# Side-chain preferences of a minibinder against a prophage protein

The binder covers one face of a helix in its target, a prophage protein, together with the neighbouring loops. Along this helix, a hydrophobic strip of isoleucine, valine and leucine leads into a stretch rich in lysine and arginine, while the loops offer polar side chains and backbone groups. The binder is a helical protein of 92 residues.

Target sequence: MKNIHCMVFGHDYKVTRNVTYHVKEYTCKNCKKELTTSSNGNLVELTPKFKEINDVLERIHHKRILRISKKQNKNTPKEPRLLIA

Starting binder sequence: NHNSPAARRKRIYARMLRRIIRIIRRLVRETNSVAIIKRAIRRMLRLVLHVFPGNIELLALLRDAIRENSIDELKDWMQDIVLYTSYILAAD

The two are predicted to dock like this:
């Protein structure tokens, strides 16, 4: 059943997760409907599949930030047993 | 409209994108040539513009990868990019 408040006054979304600078998750303060930024940049329902996609993208975003930091600190590994950069 | 001409073109480009992803995974394993990998990335970027034109994040990741000159960093970056692209292709 749809929330009558949202049907009359519209949804009031807040950001609940910053996946990247551009990709975010949103939740309506009233009806708790969840949205996210889709693969094409449009807002869509935050399904379990999109949560999984956002988890992957958040991991990539974090690794990108770490790569930038690592280059600034001269990338000299102390334990070269692993081939992970 | 699943059968529209635009939907059929998108499916064709999506198949081509899946193929270039497989090629890039192979290249990451088998070459140390930055130039060869970057050529494949440029092809991937053109396909992404047809399949996911509004995905600012993916487009930015591919453009950043084209600028990477370390073979080890380029390979690691491309593994992440093709993983993400595979996920969104499966969701689409």
């Amino acid at each position: 059943m749809k929330n009558i408040h949202c049907m009359v006054f519209g949804h009031d979304y807040k950001v609940t997760r910053n996946v990247t600078y551009h990709v975010k998750e949103y939740t309506c303060k009233n009806c708790k409907k969840e949205l996210t930024t889709s693969s094409n940049g449009n807002l869509v329902e935050l399904t379990p599949k999109f949560k999984e996609i956002n988890d992957v993208l958040e991991r990539i975003h974090h690794k990108r930030i770490l790569r930038i930091s690592k280059k600034q600190n001269k990338n000299t590994p102390k334990e070269p047993r692993l081939l992970i950069a | 409209n699943h059968n529209s001409p635009a939907a059929r073109r998108k499916r064709i480009y999506a198949r081509m994108l899946r193929r270039i992803i497989r090629i890039i995974r192979r290249l990451v394993r088998e070459t140390n040539s930055v130039a060869i990998i970057k050529r494949a990335i440029r092809r991937m970027l053109r396909l992404v513009l047809h399949v996911f034109p509004g995905n600012i994040e993916l487009l930015a990741l591919l453009r950043d990868a084209i600028r990477e000159n370390s073979i080890d960093e380029l390979k690691d970056w491309m593994q992440d990019i093709v993983l993400y692209t595979s996920y969104i292709l499966a969701a689409d």

Each trial makes one or two swaps in the binder and is compared with the running best, initially the starting design. Every structure and every effect on binding described here is predicted by computation, not measured.

## The target helix and its flanking loops

Trial 1 combines D80E and Y84W in the binder's fourth helix, and the modelled interaction gets weaker. In the starting design, Asp80 forms salt bridges with target Lys63 and Arg67 and rests against Ile60, while Tyr84 covers target Ile53, Leu57 and Ile60. Both replacements are larger and might crowd this surface, but the variant cannot be placed reliably on the target, and neither swap can be blamed alone.

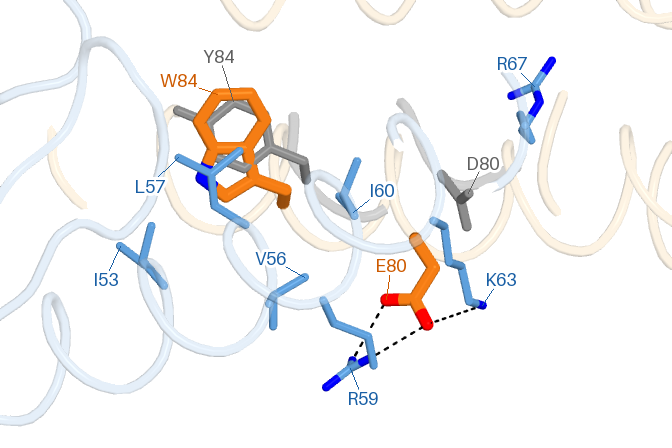
D80E and Y84W beside target Ile53, Leu57, Ile60, Lys63 and Arg67, with old side chains in gray, new ones in orange and target residues in blue. Each close-up shows one of several predicted models, with close polar atoms joined by dashes; the discussion ignores those that don't recur across predictions.

Trial 2 pairs D80M with I88S in the same helix, leaving the modelled interaction about the same. Met80 lies against target Ile60 and Lys63 but cannot form the aspartate's salt bridges, and the small Ser88 only grazes target Ser39 and Ile53, where isoleucine makes firm contact. Binder Glu73 gains a salt bridge to target Lys63, which binder Trp77 also meets, while binder Glu68 loses its bridge to target Lys71. These gains and losses may offset one another.

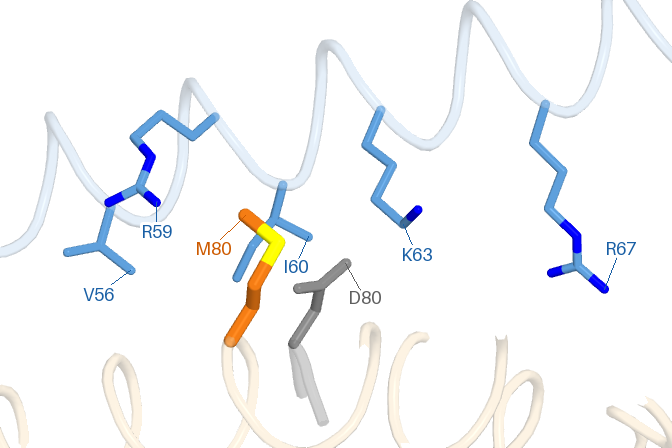
D80M with target Val56, Arg59, Ile60, Lys63 and Arg67.

With Y84L alone, trial 3 brings no appreciable change in the modelled interaction. Leucine keeps target Leu57 and Ile60 and exchanges Ile53 for Val56, although some binder contacts with target Ser39 and His22 disappear elsewhere. An aliphatic side chain apparently can stand in for the ring on this hydrophobic strip.

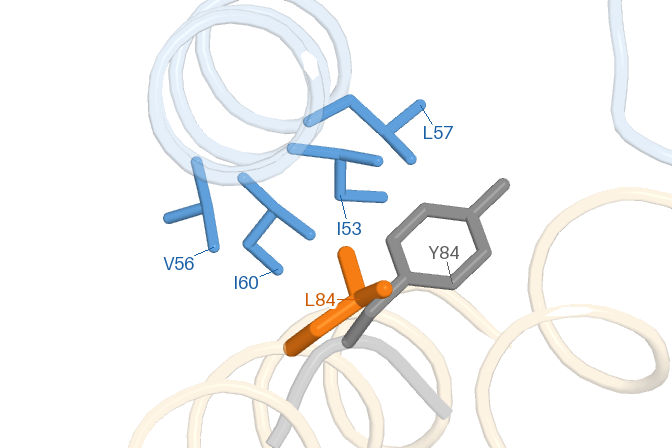
Y84L with target Ile53, Val56, Leu57 and Ile60.

Trial 4 introduces N55Y and E57G, and the modelled interaction weakens. Asn55, in the loop before the binder's third helix, originally hydrogen-bonds to the backbone of target Ser39. Glu57, within that helix, hydrogen-bonds to target Thr20 and touches His22. Tyrosine may fit the loop poorly, and glycine both removes a side chain and tends to loosen helices, but no dependable arrangement of the complex emerges to support either explanation.

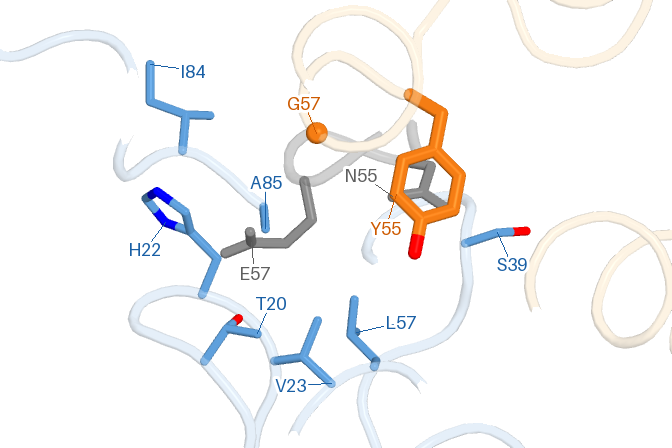
N55Y and E57G near target Thr20, His22, Val23 and Ser39.

The modelled interaction also gets weaker with L83W and Y84F in trial 5. Before the swaps, Leu83 sits on target Val56, next to the part of the strip covered by binder Tyr84. The variant's position is too uncertain to assign new contacts. Both replacements are hydrophobic, which suggests that shape matters here too, though their effects cannot be separated.

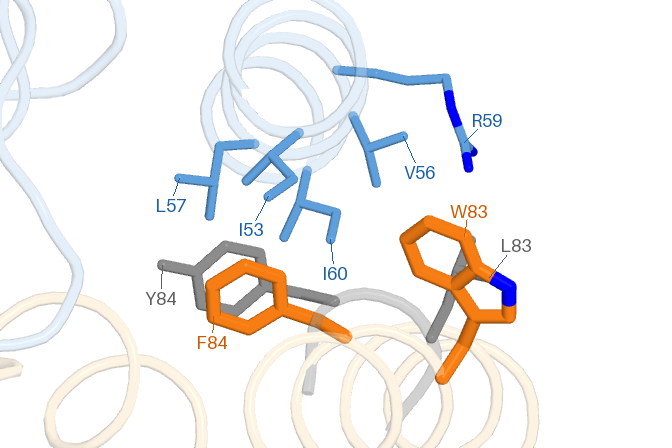
L83W and Y84F with target Ile53, Val56, Leu57, Arg59 and Ile60.

## The margins of the hydrophobic strip

In trial 6, K10T and A91W leave the modelled interaction essentially level. Lys10, in the binder's first helix, only brushes target Asn40, and threonine makes no lasting contact. At the end of the fourth helix, Trp91 keeps the alanine's contact with target Lys49 and extends to Ile53. Hydrogen bonds also appear from binder Tyr87 to target Glu52 and from binder Asp92 to target Ser39, yet the added contacts bring no evident benefit.

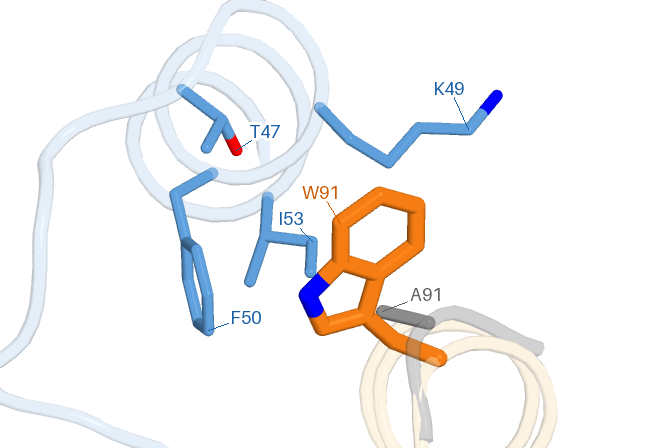
A91W with target Thr47, Lys49, Phe50 and Ile53.

Trial 7 makes D76N and A90Q, both in the fourth helix, and the modelled interaction holds steady. Position 76 trades a salt bridge with target Arg67 for a hydrogen bond to Lys63. Gln90 reaches target Lys49 and hydrogen-bonds to it, whereas alanine has no stable partner. The new polar contacts may compensate for the lost charge pair, and the starting design remains the running best.

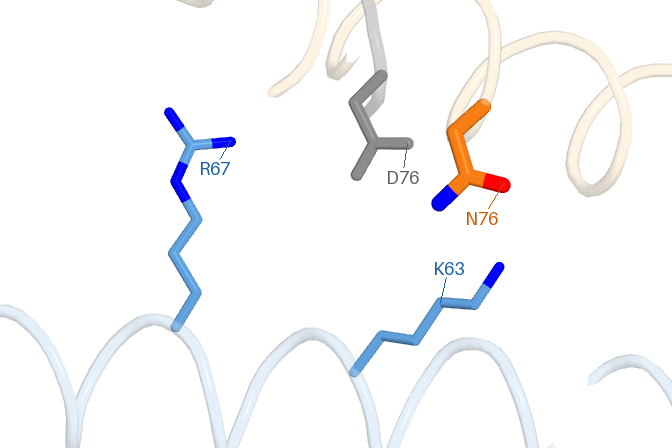
D76N with target Lys63 and Arg67.

Trial 8 combines I56P and Y87M, and the modelled interaction gets much stronger. At the start of the third helix, a place that generally suits proline, Pro56 settles against target His22, which isoleucine hardly reaches. In the fourth helix, the flexible Met87 spreads over target Glu52, Ile53 and Val56, where tyrosine meets only Val56. Binder Val51 and Gly54 gain backbone hydrogen bonds to target Asn40, while binder Tyr84 loses touch with target Ile60.

The binder seems to sit better across both helix and loops, although the gain cannot be assigned to either swap. Both are carried forward in the new running best.

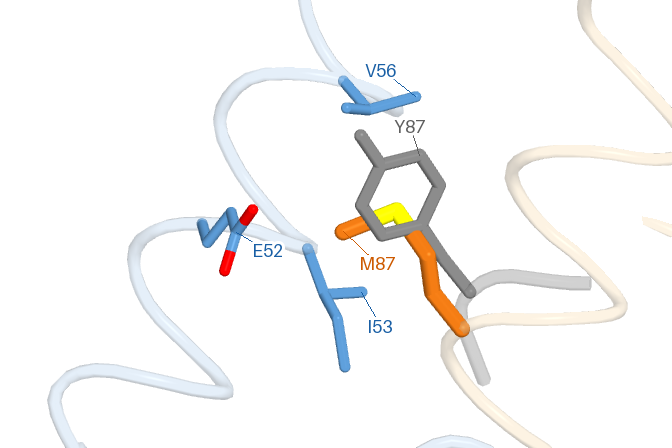
Y87M with target Glu52, Ile53 and Val56.

## The helix centre and the Asn40 loop

D80F, the only swap in trial 9, makes the modelled interaction weaker. In the running best, Asp80 forms salt bridges with target Arg59 and Lys63 and touches Ile60. Phenylalanine lies against Ile60 and Lys63, and binder Trp77 also gains contact with that lysine, but the bridges are gone. Lost charge pairing is a plausible cause. Since methionine is tolerated in trial 2, alongside another swap and in an earlier design, the cost may also depend on the ring's bulk or on its surroundings.

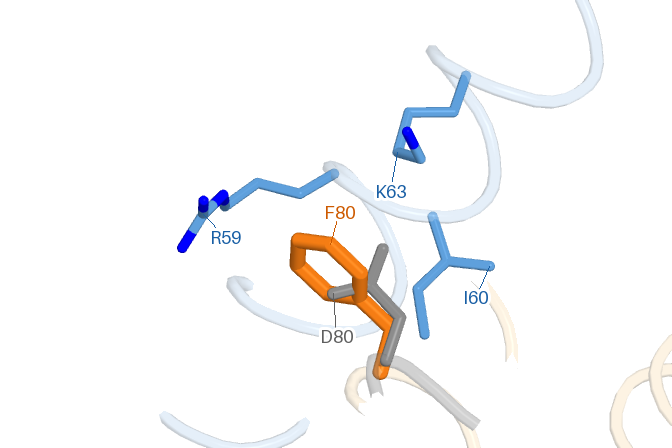
D80F with target Arg59, Ile60 and Lys63.

Trial 10 makes Y84T, and the modelled interaction becomes much weaker. Tyrosine rests on target Ile53 and Leu57, whereas threonine only skims Val56, Leu57 and Ile60. The backbone hydrogen bonds to target Asn40 vanish too, as does the contact between binder Ile88 and target Ser39. Taken with the earlier tolerance of leucine, this suggests that position 84 needs enough hydrophobic reach to meet the strip, and that it helps hold distant contacts in place.

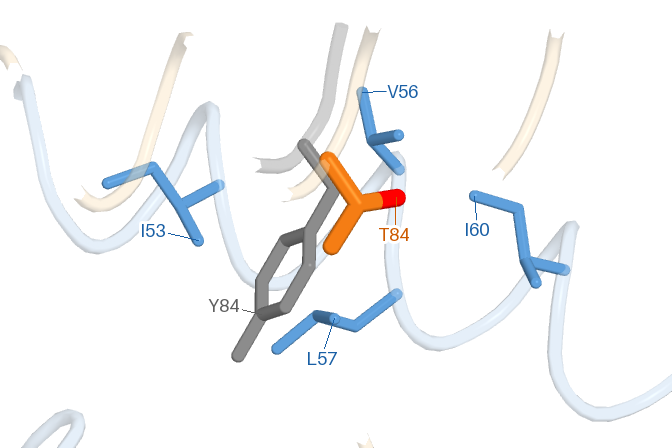
Y84T with target Ile53, Val56, Leu57 and Ile60.

With G54S and L61M in trial 11, the modelled interaction weakens. In the binder's loop, Ser54 touches target Asn40 but lacks the glycine's backbone hydrogen bond, and binder Val51 loses its bond to Asn40 as well. In the third helix, Met61 adds target Leu57 to the leucine's contact with Ile60, which binder Trp77 now also meets. The extra packing may be insufficient to repay the lost hydrogen bonds, though neither swap is tested alone.

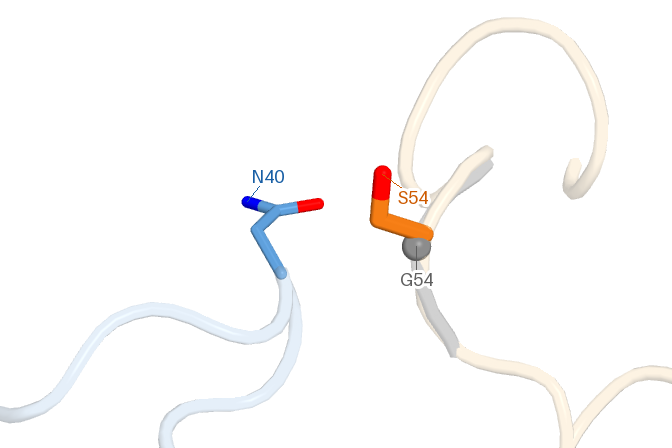
G54S beside target Asn40.

## The loop bearing Thr20 and His22

Trial 12 shortens an acidic side chain with E57D, and the modelled interaction gets stronger. Glu57 touches target Thr20 and His22, hydrogen-bonding to the former and to the backbone of the latter. Aspartate keeps just the Thr20 interactions here, so the contacts do not explain the gain. One possibility is that a shorter side chain gives up less freedom in making that hydrogen bond. Asp57 joins the running best.

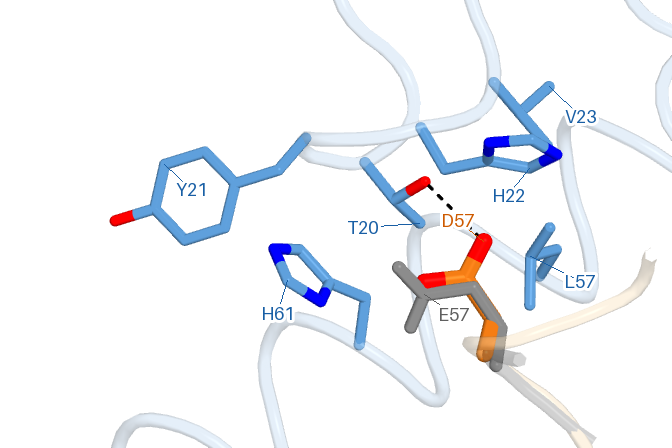
E57D with target Thr20, Tyr21, His22 and Val23.

At the same position, D57H in trial 13 makes the modelled interaction weaker. Histidine preserves the hydrogen bond to target Thr20 and additionally touches His22 and Ala85, while binder Ala91 gains contact with target Lys49. However, the negative charge is lost, and binder Arg67 comes close to the like-charged target Arg81. Less favorable electrostatics may outweigh the broader contact, and Asp57 stays.

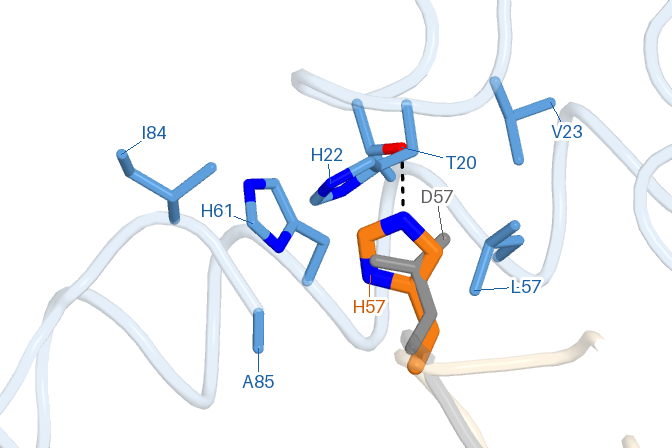
D57H with target Thr20, His22, Val23 and Ala85.

## The basic stretch and its surroundings

Trial 14 pairs E68I with M87R, and the modelled interaction gets far weaker. The first swap removes a binder loop's salt bridge to target Lys71. The second puts a positive charge where methionine lies on target Glu52, Ile53 and Val56. Either could be costly, particularly if arginine must shed water against the hydrophobic residues, but the prediction yields no trustworthy placement from which to judge.

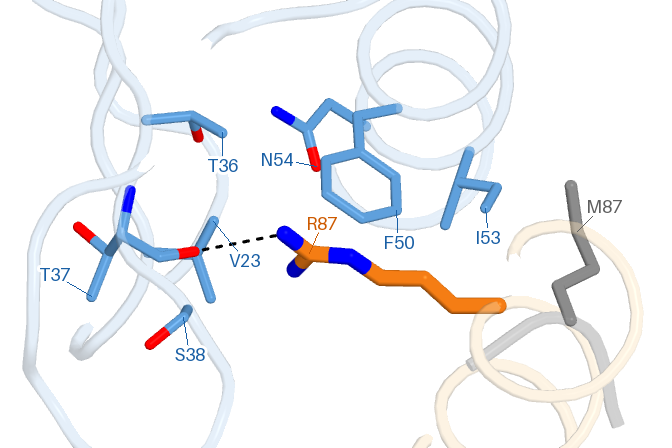
M87R with target Val23, Thr36, Thr37, Ser38, Phe50, Ile53 and Asn54.

After A60E and S70N in trial 15, the modelled interaction is much as before. In the third helix, Ala60 scarcely reaches target Arg64, whereas glutamate forms a salt bridge with it and a hydrogen bond to target His22. Binder Asp57 also gains contact with His22, and loop position 70 has no steady partner with either side chain. The new polar pairs may do little more than replace interactions with water, and neither swap is kept.

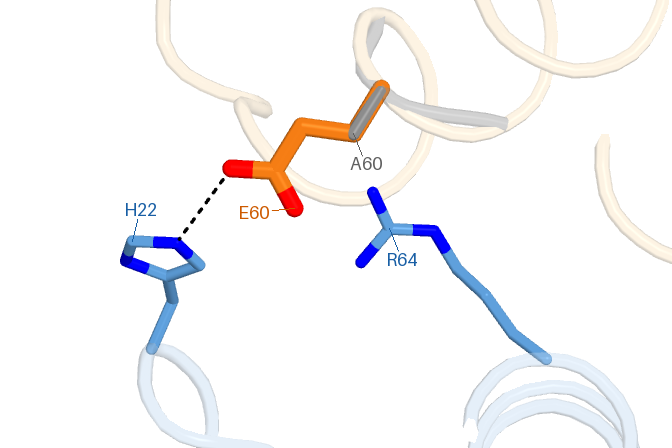
A60E with target His22 and Arg64.

Trial 16 introduces Q79R, and the modelled interaction is effectively unchanged. Although position 79 lies in the fourth helix beside binder Asp80, neither glutamine nor arginine makes a persistent contact with the target, which probably explains the indifference. The running best retains glutamine.

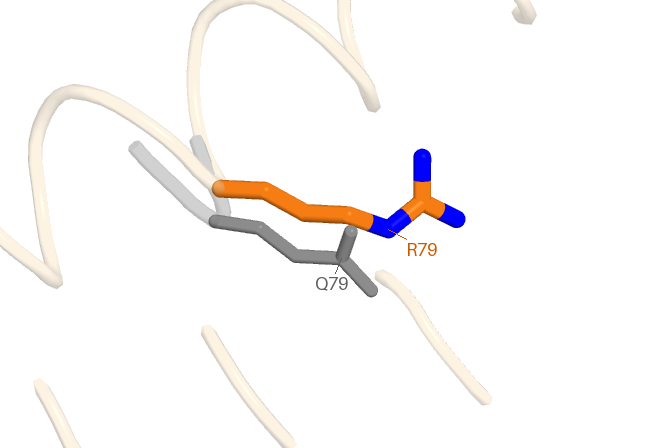
Q79R, with no target residue near enough to be drawn.

Trial 17 combines K10R and W77M, and the modelled interaction grows stronger. Arg10, like the lysine before it, only brushes target Asn40. In the fourth helix, Met77 keeps the tryptophan's contact with target Arg67 but gives up Arg64. Target Arg67 also gains a salt bridge with binder Asp64 and loses that with binder Asp76. A slimmer residue at 77 may let these charges pair more favorably, but a contribution from Arg10 cannot be excluded. Both swaps are kept.

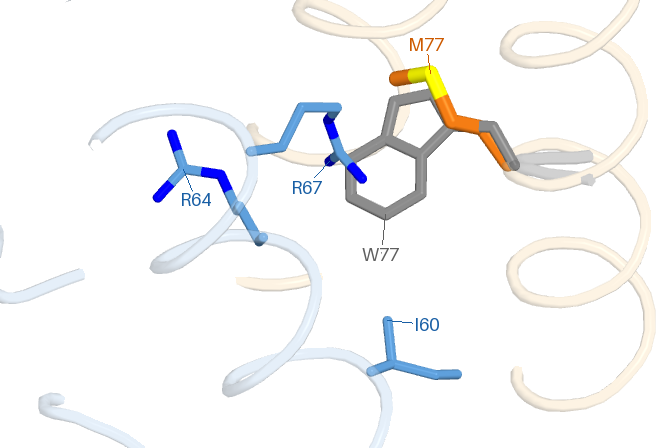
W77M with target Ile60, Arg64 and Arg67.

## The interface as a whole

The best design overall is that of trial 17, which carries K10R, I56P, E57D, W77M and Y87M. Its modelled interaction is much stronger than that of the starting design, and its interface is predicted with confidence.

Final binder sequence: NHNSPAARRRRIYARMLRRIIRIIRRLVRETNSVAIIKRAIRRMLRLVLHVFPGNPDLLALLRDAIRENSIDELKDMMQDIVLYTSMILAAD

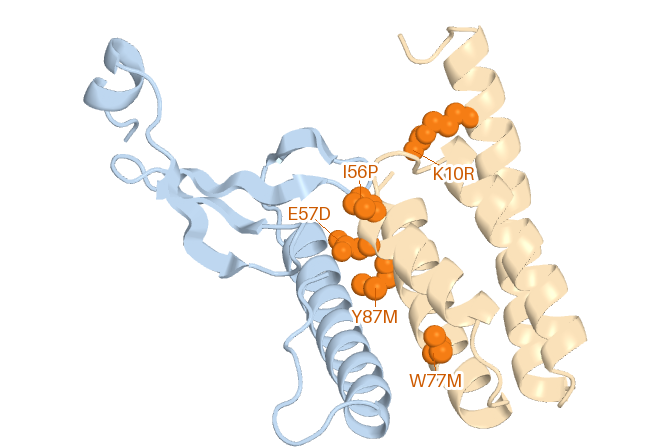
The whole final complex, with the target in pale blue, the binder in pale orange and side chains that differ from the start as orange spheres.

The predictions favor a binder that covers the target's strip of Ile53, Val56, Leu57 and Ile60 with medium to large hydrophobic side chains, supplied here by Leu61, Leu83, Tyr84, Met87 and Ile88. Position 84 appears to need the reach of tyrosine or leucine. Beside the strip, they favor acidic residues at binder positions 64, 68, 73, 76 and 80, facing target Arg59, Lys63, Arg64, Arg67 and Lys71, although not every salt bridge is indispensable. Among these charges, Met77 is preferred to tryptophan when accompanied by Arg10.

At the target loops, the favored binder residues are compact: Pro56, introduced together with Met87, against His22; Asp57 bonded to Thr20; Asn55 bonded to Ser39; and Gly54, whose backbone joins that of Val51 in holding Asn40.

The predictions argue against a short polar residue at binder position 84, phenylalanine at 80 and histidine at 57. Less specifically, paired swaps caution against tryptophan at 83 or 84, arginine at 87 with loss of the acid at 68, and larger residues at 54 or 55. Extra contacts at the margins bring little predicted benefit, and the favored binder is one that keeps the hydrophobic strip covered while its loop stays hydrogen-bonded to the target.